# Mutating a nanobody against a Vibrio fluvialis GGDEF protein

A tyrosine on a β-strand, with aliphatic side chains nearby and a charged helix beyond them, marks a surface of the GGDEF domain-containing protein from Vibrio fluvialis. This surface was the target of a 118-residue nanobody. All structures and outcomes described here were computed, and none was confirmed by experiment.

Target sequence: MRISLALIDVDNFKEINDTHGHVVGDDVLERISDIILSTLRSNDKAYRYGGEEILVSLAHCSLTDATTAMERVRANIGEHVFESEDAQLSVTVSIGIAAIEKNDISYRDVIDRADQLLYKAKQSGKNVVLY

Starting nanobody: QVQLQESGGGLVQPGGSLRLSCIASGRTSNLITMGWFRQVPGKERTFVSGITVVGDKAYYVNSVKGRFTISRDRAKNTVYLQMNSLKPEDTAVYYCAAQALLEDDYYWGQGTQVTVSS

A model of the two together, with the target as the first chain:
Amino acid sequence: MRISLALIDVDNFKEINDTHGHVVGDDVLERISDIILSTLRSNDKAYRYGGEEILVSLAHCSLTDATTAMERVRANIGEHVFESEDAQLSVTVSIGIAAIEKNDISYRDVIDRADQLLYKAKQSGKNVVLY
Amino acid sequence: QVQLQESGGGLVQPGGSLRLSCIASGRTSNLITMGWFRQVPGKERTFVSGITVVGDKAYYVNSVKGRFTISRDRAKNTVYLQMNSLKPEDTAVYYCAAQALLEDDYYWGQGTQVTVSS
């Protein structure tokens, strides 16, 4: 089965929590999860992977198609206006994508490559998809 | 299938410490996270702490940050929860949990009782 994995991380999430509190931060994560799920196909899955990371599995999806889908996710999140009692927020995400390769021993190898690309995305200015 | 087995629960005074362990066995190669939930009688299980299998990234519910530390021994497929500065409100059954890629449901252990009382 062809599969691509994406790691999505909320940019500057500590700053959101520090400025607006963890209740607002949790609401932001929940809304981001909703946007991700509304963009994905029915067979795609999303997992809360870390504190502010979401892992997405894209079944039967080429790297090119996965990149197109994740760019839409990035754009939709960045265009969304997040509302709190005190303010409106703009939030962005950075995304690393990897597809399974013939030399991979397990899905952990794919996750590791996506994580390395996510790290690069954050170093290159954030709010980008790297593959 | 994945089997999870907890150990380390018990009775402790407020301010005390306990260390929980959870060993995963079976088809563990697709696990992506392991962690801990807790349940008070009559209420739903609630998240406590988790750790990613790739990168060992730890995360916690706010009420335990600074007091609980999750860690993993990769060689033994074992996750630990070091619980310090325990409070009566930490009293619960603690369940080891794991997520596998391409599966919707968590795997669960049997649970281990933690009781914090004078």
């Amino acid at each position: 089965m062809r599969i691509s994995l994406a790691l999505i991380d909320v940019d500057n999430f500590k700053e959101i929590n520090d400025t607006h509190g963890h209740v607002v931060g949790d609401d932001v994560l929940e809304r981001i999860s909703d946007i991700i799920l509304s963009t994905l196909r029915s067979n795609d899955k999303a997992y809360r992977y870390g504190g502010e990371e979401i892992l997405v599995s894209l079944a039967h999806c080429s790297l090119t198609d996965a990149t197109t889908a994740m760019e839409r996710v990035r754009a939709n999140i960045g265009e969304h206006v997040f509302e709190s009692e005190d303010a409106q927020l703009s939030v962005t995400v950075s995304i690393g994508i990897a597809a399974i390769e013939k030399n991979d021993i397990s899905y952990r190898d794919v996750i590791d490559r996506a994580d390395q690309l996510l790290y690069k995305a954050k170093q290159s200015g954030k709010n980008v998809v790297l593959y | 299938q994945v089997q999870l087995q907890e150990s380390g629960g018990g009775l402790v005074q407020p301010g005390g410490s306990l260390r929980l362990s959870c060993i995963a066995s079976g088809r563990t190669s697709n696990l992506i996270t392991m962690g801990w939930f807790r349940q008070v009688p009559g209420k739903e299980r609630t998240f406590v702490s988790g750790i990613t299998v790739v990168g060992d990234k730890a995360y916690y519910v706010n009420s335990v940050k600074g007091r609980f530390t999750i860690s993993r021994d990769r060689a033994k497929n074992t996750v630990y929860l070091q619980m310090n500065s325990l409070k009566p409100e930490d009293t619960a059954v603690y369940y080891c949990a794991a997520q596998a890629l391409l599966e919707d449901d968590y795997y669960w252990g049997q649970g281990t009782q933690v009781t914090v009382s004078s």

In the starting model, the nanobody's CDR3 and part of CDR1 lay against that tyrosine, target Tyr47. CDR2 covered the target loop from Tyr49 to Gly51 and reached the target helix bearing Arg108, Ile111, Asp112 and Asp115. Each candidate was made by mutating the current lead, initially the starting nanobody, and was compared with it.

Candidate 1 combined p.Ile32Val in CDR1 with p.Leu102Met in CDR3. Ile32 had rested on target Tyr47 and Leu55, while Leu102 touched target Ile3 and Tyr107 and made a backbone hydrogen bond to target Tyr47. According to the prediction, the variant bound worse than the current lead and was dropped. Val32 kept the same partners, but Met102 exchanged target Tyr107 for Ala59, and binder Tyr59 left target Tyr49. Poorer packing was a plausible cause, though neither mutation could be singled out.

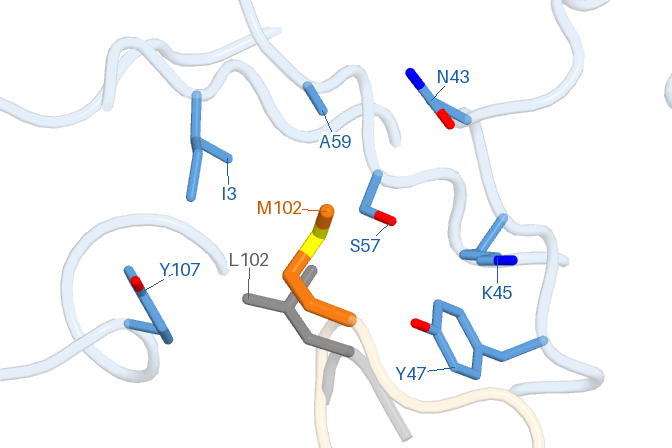
The p.Leu102Met site, with the old side chain in gray, the new one in orange, and target residues including Ile3, Tyr47, Ala59 and Tyr107 in blue. The close-ups each come from a single predicted structure, whose polar contacts are dashed; the text goes by what most predictions agree on, which may be fewer bonds.

Candidate 2 carried p.Gly55Lys in CDR2 and p.Leu101Ile in CDR3. Gly55 had no consistent partner, and Leu101 sat against target Leu5, Tyr47 and Tyr107. Relative to the current lead, the variant was predicted to bind better, and both mutations were kept. Lys55 formed salt bridges with target Asp112 and Asp115, while Ile101 retained the leucine's neighbors. Binder Glu103 gained a backbone hydrogen bond to target Tyr47, and binder Val54 lost its bond to target Tyr49. A positive charge beside the aspartates offered a likely explanation, although the isoleucine may also have contributed.

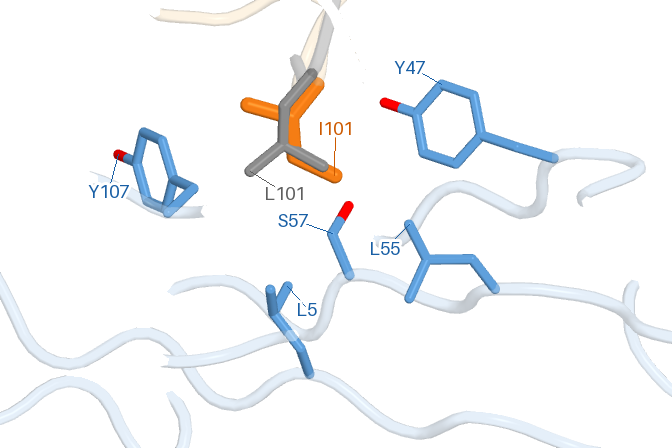
The p.Leu101Ile site with target Leu5, Tyr47, Leu55 and Tyr107.

Candidate 3 paired p.Asn30Gly in CDR1 with p.Leu102Lys in CDR3. Both original residues had touched target Tyr107, and Leu102 also met target Ile3 and Tyr47. The prediction marked this as a far worse binder, and it was discarded. Gly30 made no lasting contact, whereas Lys102 kept the leucine's partners and added a hydrogen bond to target Tyr107. The cost may have come from a looser CDR1, a charge in nonpolar surroundings, or both.

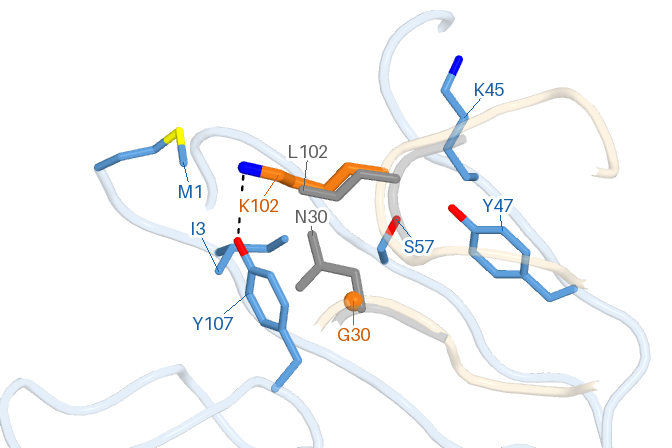
The p.Leu102Lys and p.Asn30Gly sites with target Ile3, Lys45, Tyr47 and Tyr107.

Candidate 4 introduced p.Ala100Leu and p.Asp104Gln into CDR3. Ala100 had grazed target Tyr47, and Asp104 lay against target Lys45 in a salt bridge. Predicted binding was essentially unchanged, so the current lead stayed. Leu100 and Gln104 made only marginal contact with those same residues. The salt bridge therefore appeared dispensable, perhaps because water competes well for charges at the edge of an interface.

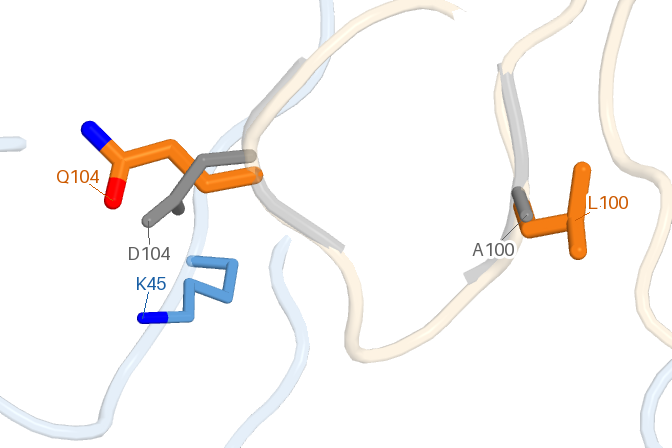
The p.Asp104Gln and p.Ala100Leu sites with target Lys45.

Candidate 5 joined p.Leu31Asn in CDR1 to p.Lys57Gly in CDR2. Leu31 had brushed target Arg108, and Lys57 formed a salt bridge with target Glu53. For this binder, the pair greatly hindered predicted binding and was not kept. Asn31 remained peripheral, Gly57 had no stable partner, binder Lys55 lost its bridge to target Asp112, and binder Asp104 eased away from target Lys45. Weaker charge pairing was a likely cause, but a cost at position 31 could not be excluded.

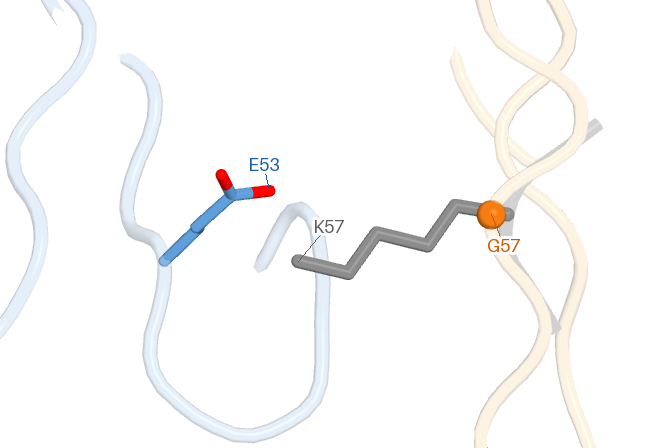
The p.Lys57Gly site with target Glu53.

Candidate 6 carried only p.Ile32Ser in CDR1. In the current lead, Ile32 nestled among target Tyr47, Leu55 and Ile111. According to the prediction, the variant bound far worse, and it was set aside. Ser32 touched target Tyr49 instead, and binder Ile101 lost target Tyr47. Among other shifts, binder Arg72 approached the like-charged target Arg108. A small polar side chain probably could not fill this hydrophobic patch.

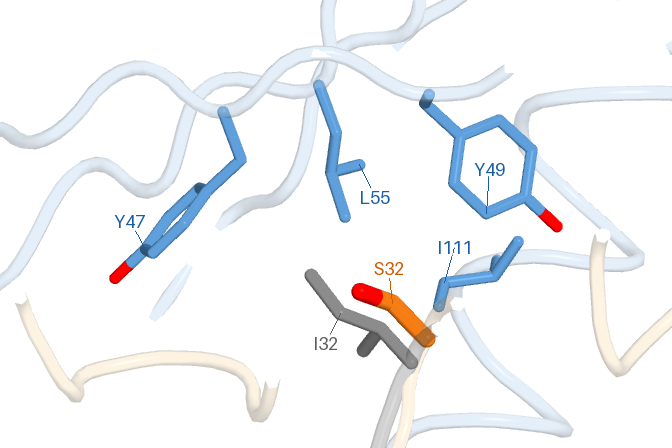
The p.Ile32Ser site with target Tyr47, Tyr49, Leu55 and Ile111.

Candidate 7 combined p.Tyr59Trp in CDR2 with p.Asp104Gly in CDR3. Tyr59 had covered target Gly50 and Gly51, and Asp104 paired with target Lys45. Relative to the current lead, the variant was expected to bind better, and both mutations were carried forward. Trp59 spread across target Arg48, Tyr49, Gly50 and Gly51, while Gly104 gave up the salt bridge. Glycines leave backbone accessible to a flat ring, so the broader indole plausibly fitted well, although its effect was not isolated.

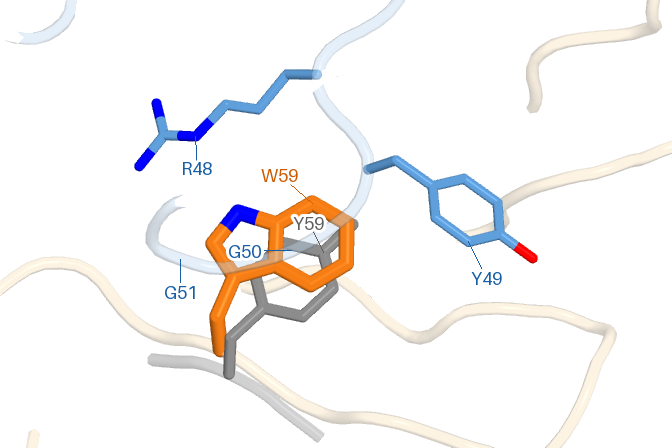
The p.Tyr59Trp site with target Arg48, Tyr49, Gly50 and Gly51.

Candidate 8 paired p.Thr33Asn in CDR1 with p.Trp59Tyr in CDR2. Thr33 had leaned on target Tyr49, and Trp59 spanned target Arg48 to Gly51. This was predicted to be a much poorer binder, and the current lead stood. Asn33 hydrogen-bonded to the backbone of target Arg48, but neither new residue lay against target Tyr49. Binder Thr28 and Val53 also lost contacts with target Arg108, as did binder Lys57 with target Asp115. Uncovering the tyrosine may have contributed to the decline.

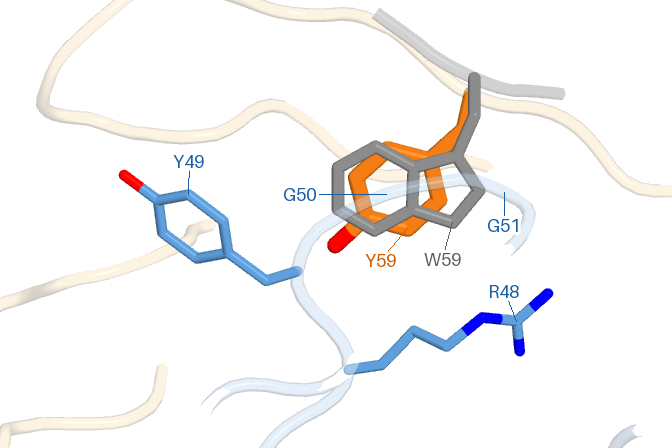
The p.Trp59Tyr site with target Arg48, Tyr49, Gly50 and Gly51.

Candidate 9 introduced p.Leu31Tyr in CDR1, where the leucine had scarcely reached target Arg108. Modelled binding was impaired, and leucine was retained. Tyr31 was just as peripheral, and binder Ile32 gained contact with target Ile111. The contacts did not explain this result.

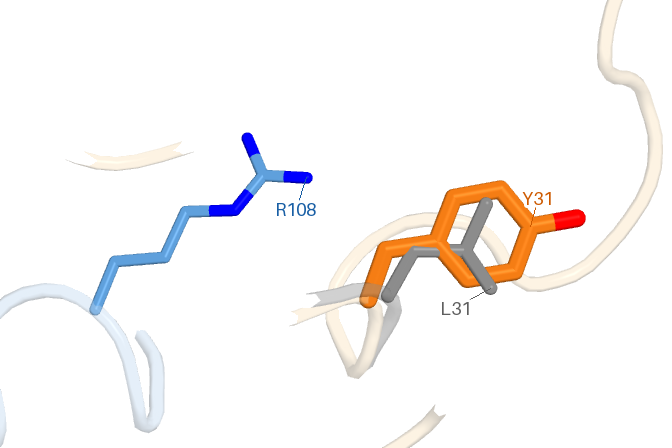
The p.Leu31Tyr site with target Arg108.

Candidate 10 carried p.Leu102Ile in CDR3. Leu102 had lain against target Ile3 and Tyr107, with a backbone hydrogen bond to target Tyr47. For this binder, the mutation hindered predicted binding and was dropped. Ile102 preserved those contacts, but binder Glu103 lost its own backbone bond to target Tyr47. Branching closer to the main chain may have disturbed the loop's alignment with the target strand.

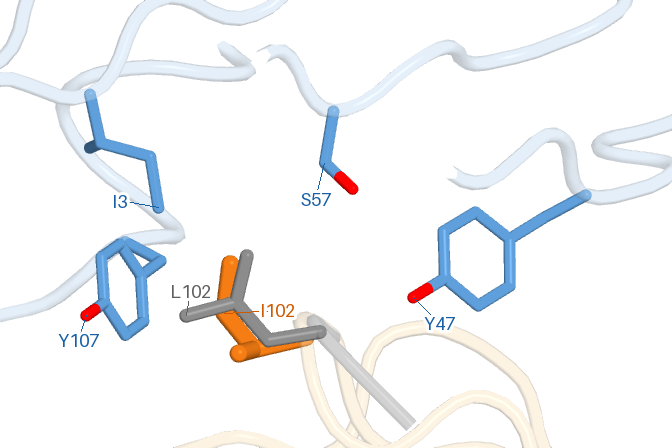
The p.Leu102Ile site with target Ile3, Tyr47, Ser57 and Tyr107.

Candidate 11 joined p.Ile32Phe in CDR1 to p.Val54Gly in CDR2. In the current lead, Ile32 touched target Tyr47 and Val54 touched target Arg108. According to the prediction, the variant bound far worse, and it was discarded. Phe32 reached target Tyr47, Tyr49, Leu55 and Ile111, but Gly54 lost hold of the helix, and binder Lys57 lost its bridge to target Asp115. A gap at position 54 or crowding at position 32 could have outweighed the wider contact.

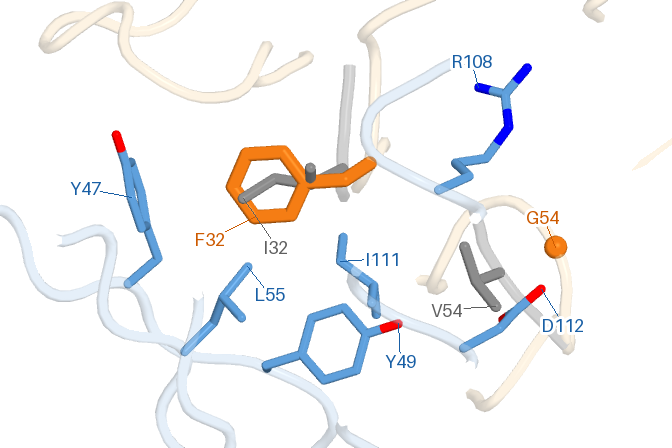
The p.Ile32Phe and p.Val54Gly sites with target Tyr47, Tyr49, Leu55, Arg108 and Ile111.

Candidate 12 combined p.Ile32Val in CDR1 with p.Ile101Val in CDR3. Both isoleucines had touched target Tyr47, and Ile101 also met target Leu5 and Tyr107. Relative to the current lead, the variant was predicted to bind worse and was not kept. Val32 contacted target Tyr47 and Leu55, while Val101 retained only target Tyr107. Valine seemed too short at position 101, although the accompanying mutation might have shared the cost.

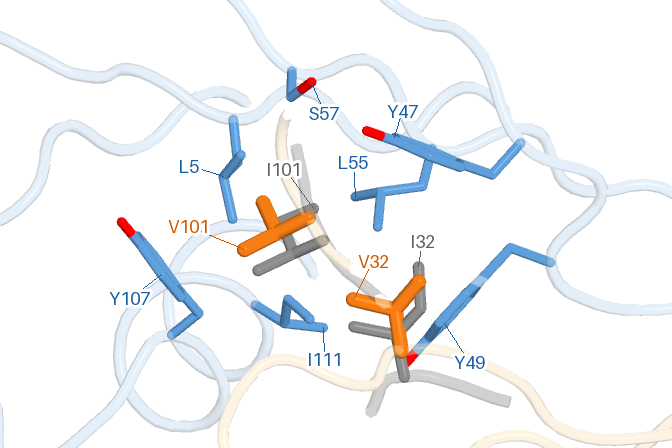
The p.Ile101Val and p.Ile32Val sites with target Leu5, Tyr47, Leu55 and Tyr107.

Candidate 13 introduced p.Val54Thr in CDR2, where valine had rested on target Arg108. The prediction indicated a roughly neutral change, so the current lead stayed. Thr54 touched target Arg108 and Ile111 and hydrogen-bonded to target Tyr49. The new interactions may only have repaid the cost of removing water from the hydroxyl.

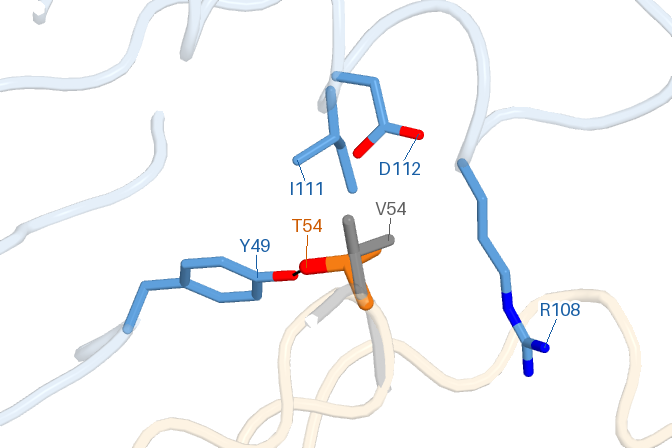
The p.Val54Thr site with target Tyr49, Arg108, Ile111 and Asp112.

Candidate 14 placed p.Asn30Arg and p.Ile32Pro in CDR1. Asn30 had contacted target Tyr107, and Ile32 target Tyr47. Computed binding was impaired, and the pair was set aside. Arg30 kept the asparagine's partner, but Pro32 shifted to target Tyr49 and Leu55, and binder Ile101 also left target Tyr47. Reduced packing around that tyrosine probably mattered more than the backbone hydrogen bond it gained from binder Ala100, though the mutations were not separated.

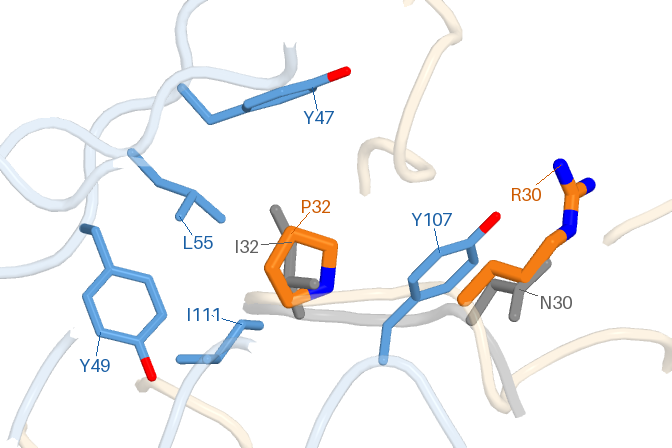
The p.Ile32Pro and p.Asn30Arg sites with target Tyr47, Tyr49, Leu55 and Tyr107.

Candidate 15 paired p.Ser29Ala in CDR1 with p.Glu103Pro in CDR3. Ser29 had skimmed target Arg108, and Glu103 made a backbone hydrogen bond to target Tyr47. For this binder, the pair was predicted to hinder binding and was dropped. Ala29 remained marginal, Pro103 lost the hydrogen bond, and binder Trp59 left target Arg48, although binder Ile32 and Gln99 gained contacts. Proline restricts the backbone and lacks an amide hydrogen, which may have suited this position poorly.

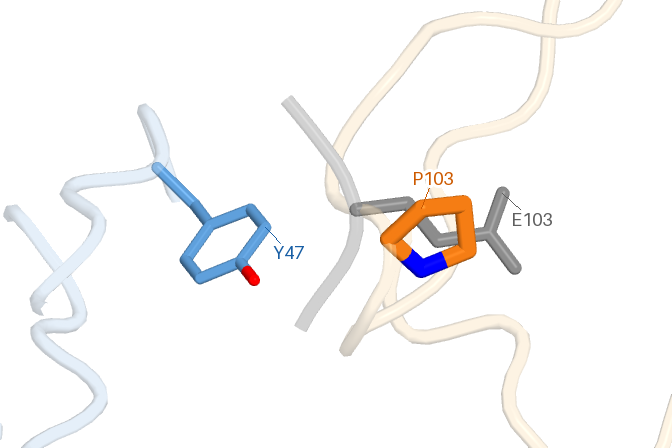
The p.Glu103Pro site with target Tyr47.

Candidate 16 carried p.Val54Phe in CDR2, replacing the valine that lay against target Arg108. According to the prediction, the variant bound better, and it became the current lead. Phe54 covered target Arg108 and Ile111. Binder Thr28 and Val53 lost contacts with target Arg108, binder Arg74 approached that like charge, and binder Lys57 lost its bridge to target Asp115. Threonine had reached the same helix residues without benefit, so the gain probably reflected the ring's larger nonpolar surface.

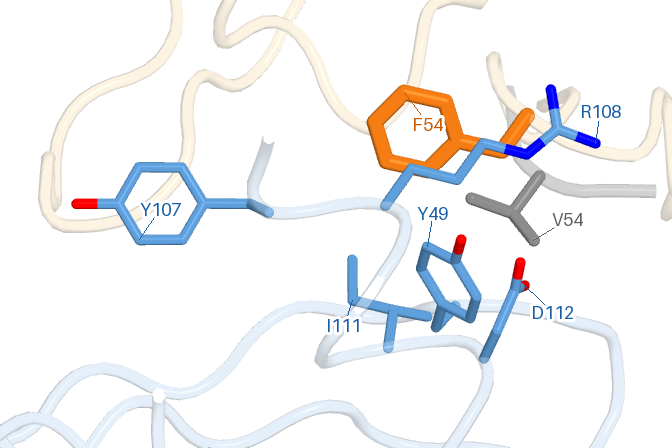
The p.Val54Phe site with target Tyr49, Tyr107, Arg108, Ile111 and Asp112.

Candidate 16 was the best design overall, carrying p.Val54Phe, p.Gly55Lys, p.Tyr59Trp, p.Leu101Ile and p.Asp104Gly. It was predicted to bind far better than the starting nanobody, and its interface was modelled with confidence.

Final nanobody: QVQLQESGGGLVQPGGSLRLSCIASGRTSNLITMGWFRQVPGKERTFVSGITVFKDKAWYVNSVKGRFTISRDRAKNTVYLQMNSLKPEDTAVYYCAAQAILEGDYYWGQGTQVTVSS

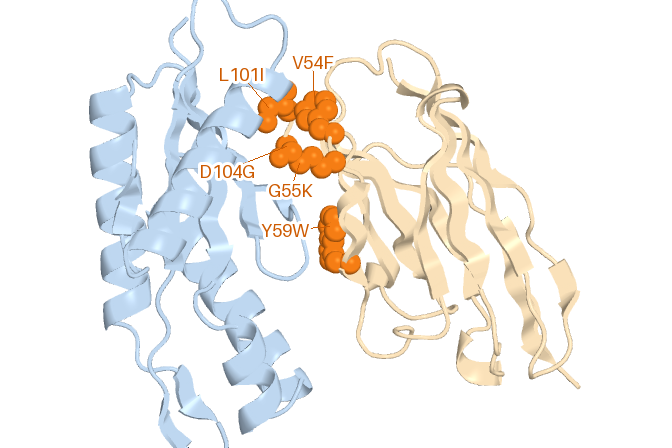
The whole final complex, with the target in pale blue, the binder in pale orange, and side chains that differ from the start as orange spheres.

The predictions favored a binder that covered target Tyr47 and its nonpolar neighbors with closely fitting aliphatic side chains: isoleucine at binder positions 32 and 101 and leucine at 102, supported by backbone hydrogen bonds from 102 and 103. In CDR2, they favored phenylalanine at 54 against target Arg108 and Ile111, the only gain traced to a single mutation. Paired mutations pointed to lysines at 55 and 57 facing target Asp112, Asp115 and Glu53, and to tryptophan at 59 with threonine at 33 over the target's Tyr49 loop. An acidic residue at binder position 104 appeared unnecessary.

The predictions disfavored serine at binder position 32, isoleucine at 102 and tyrosine at 31, each tested alone. Less directly, they argued against glycine at 30, 54 or 57, proline at 32 or 103, a shorter side chain at 101, and lysine or methionine at 102.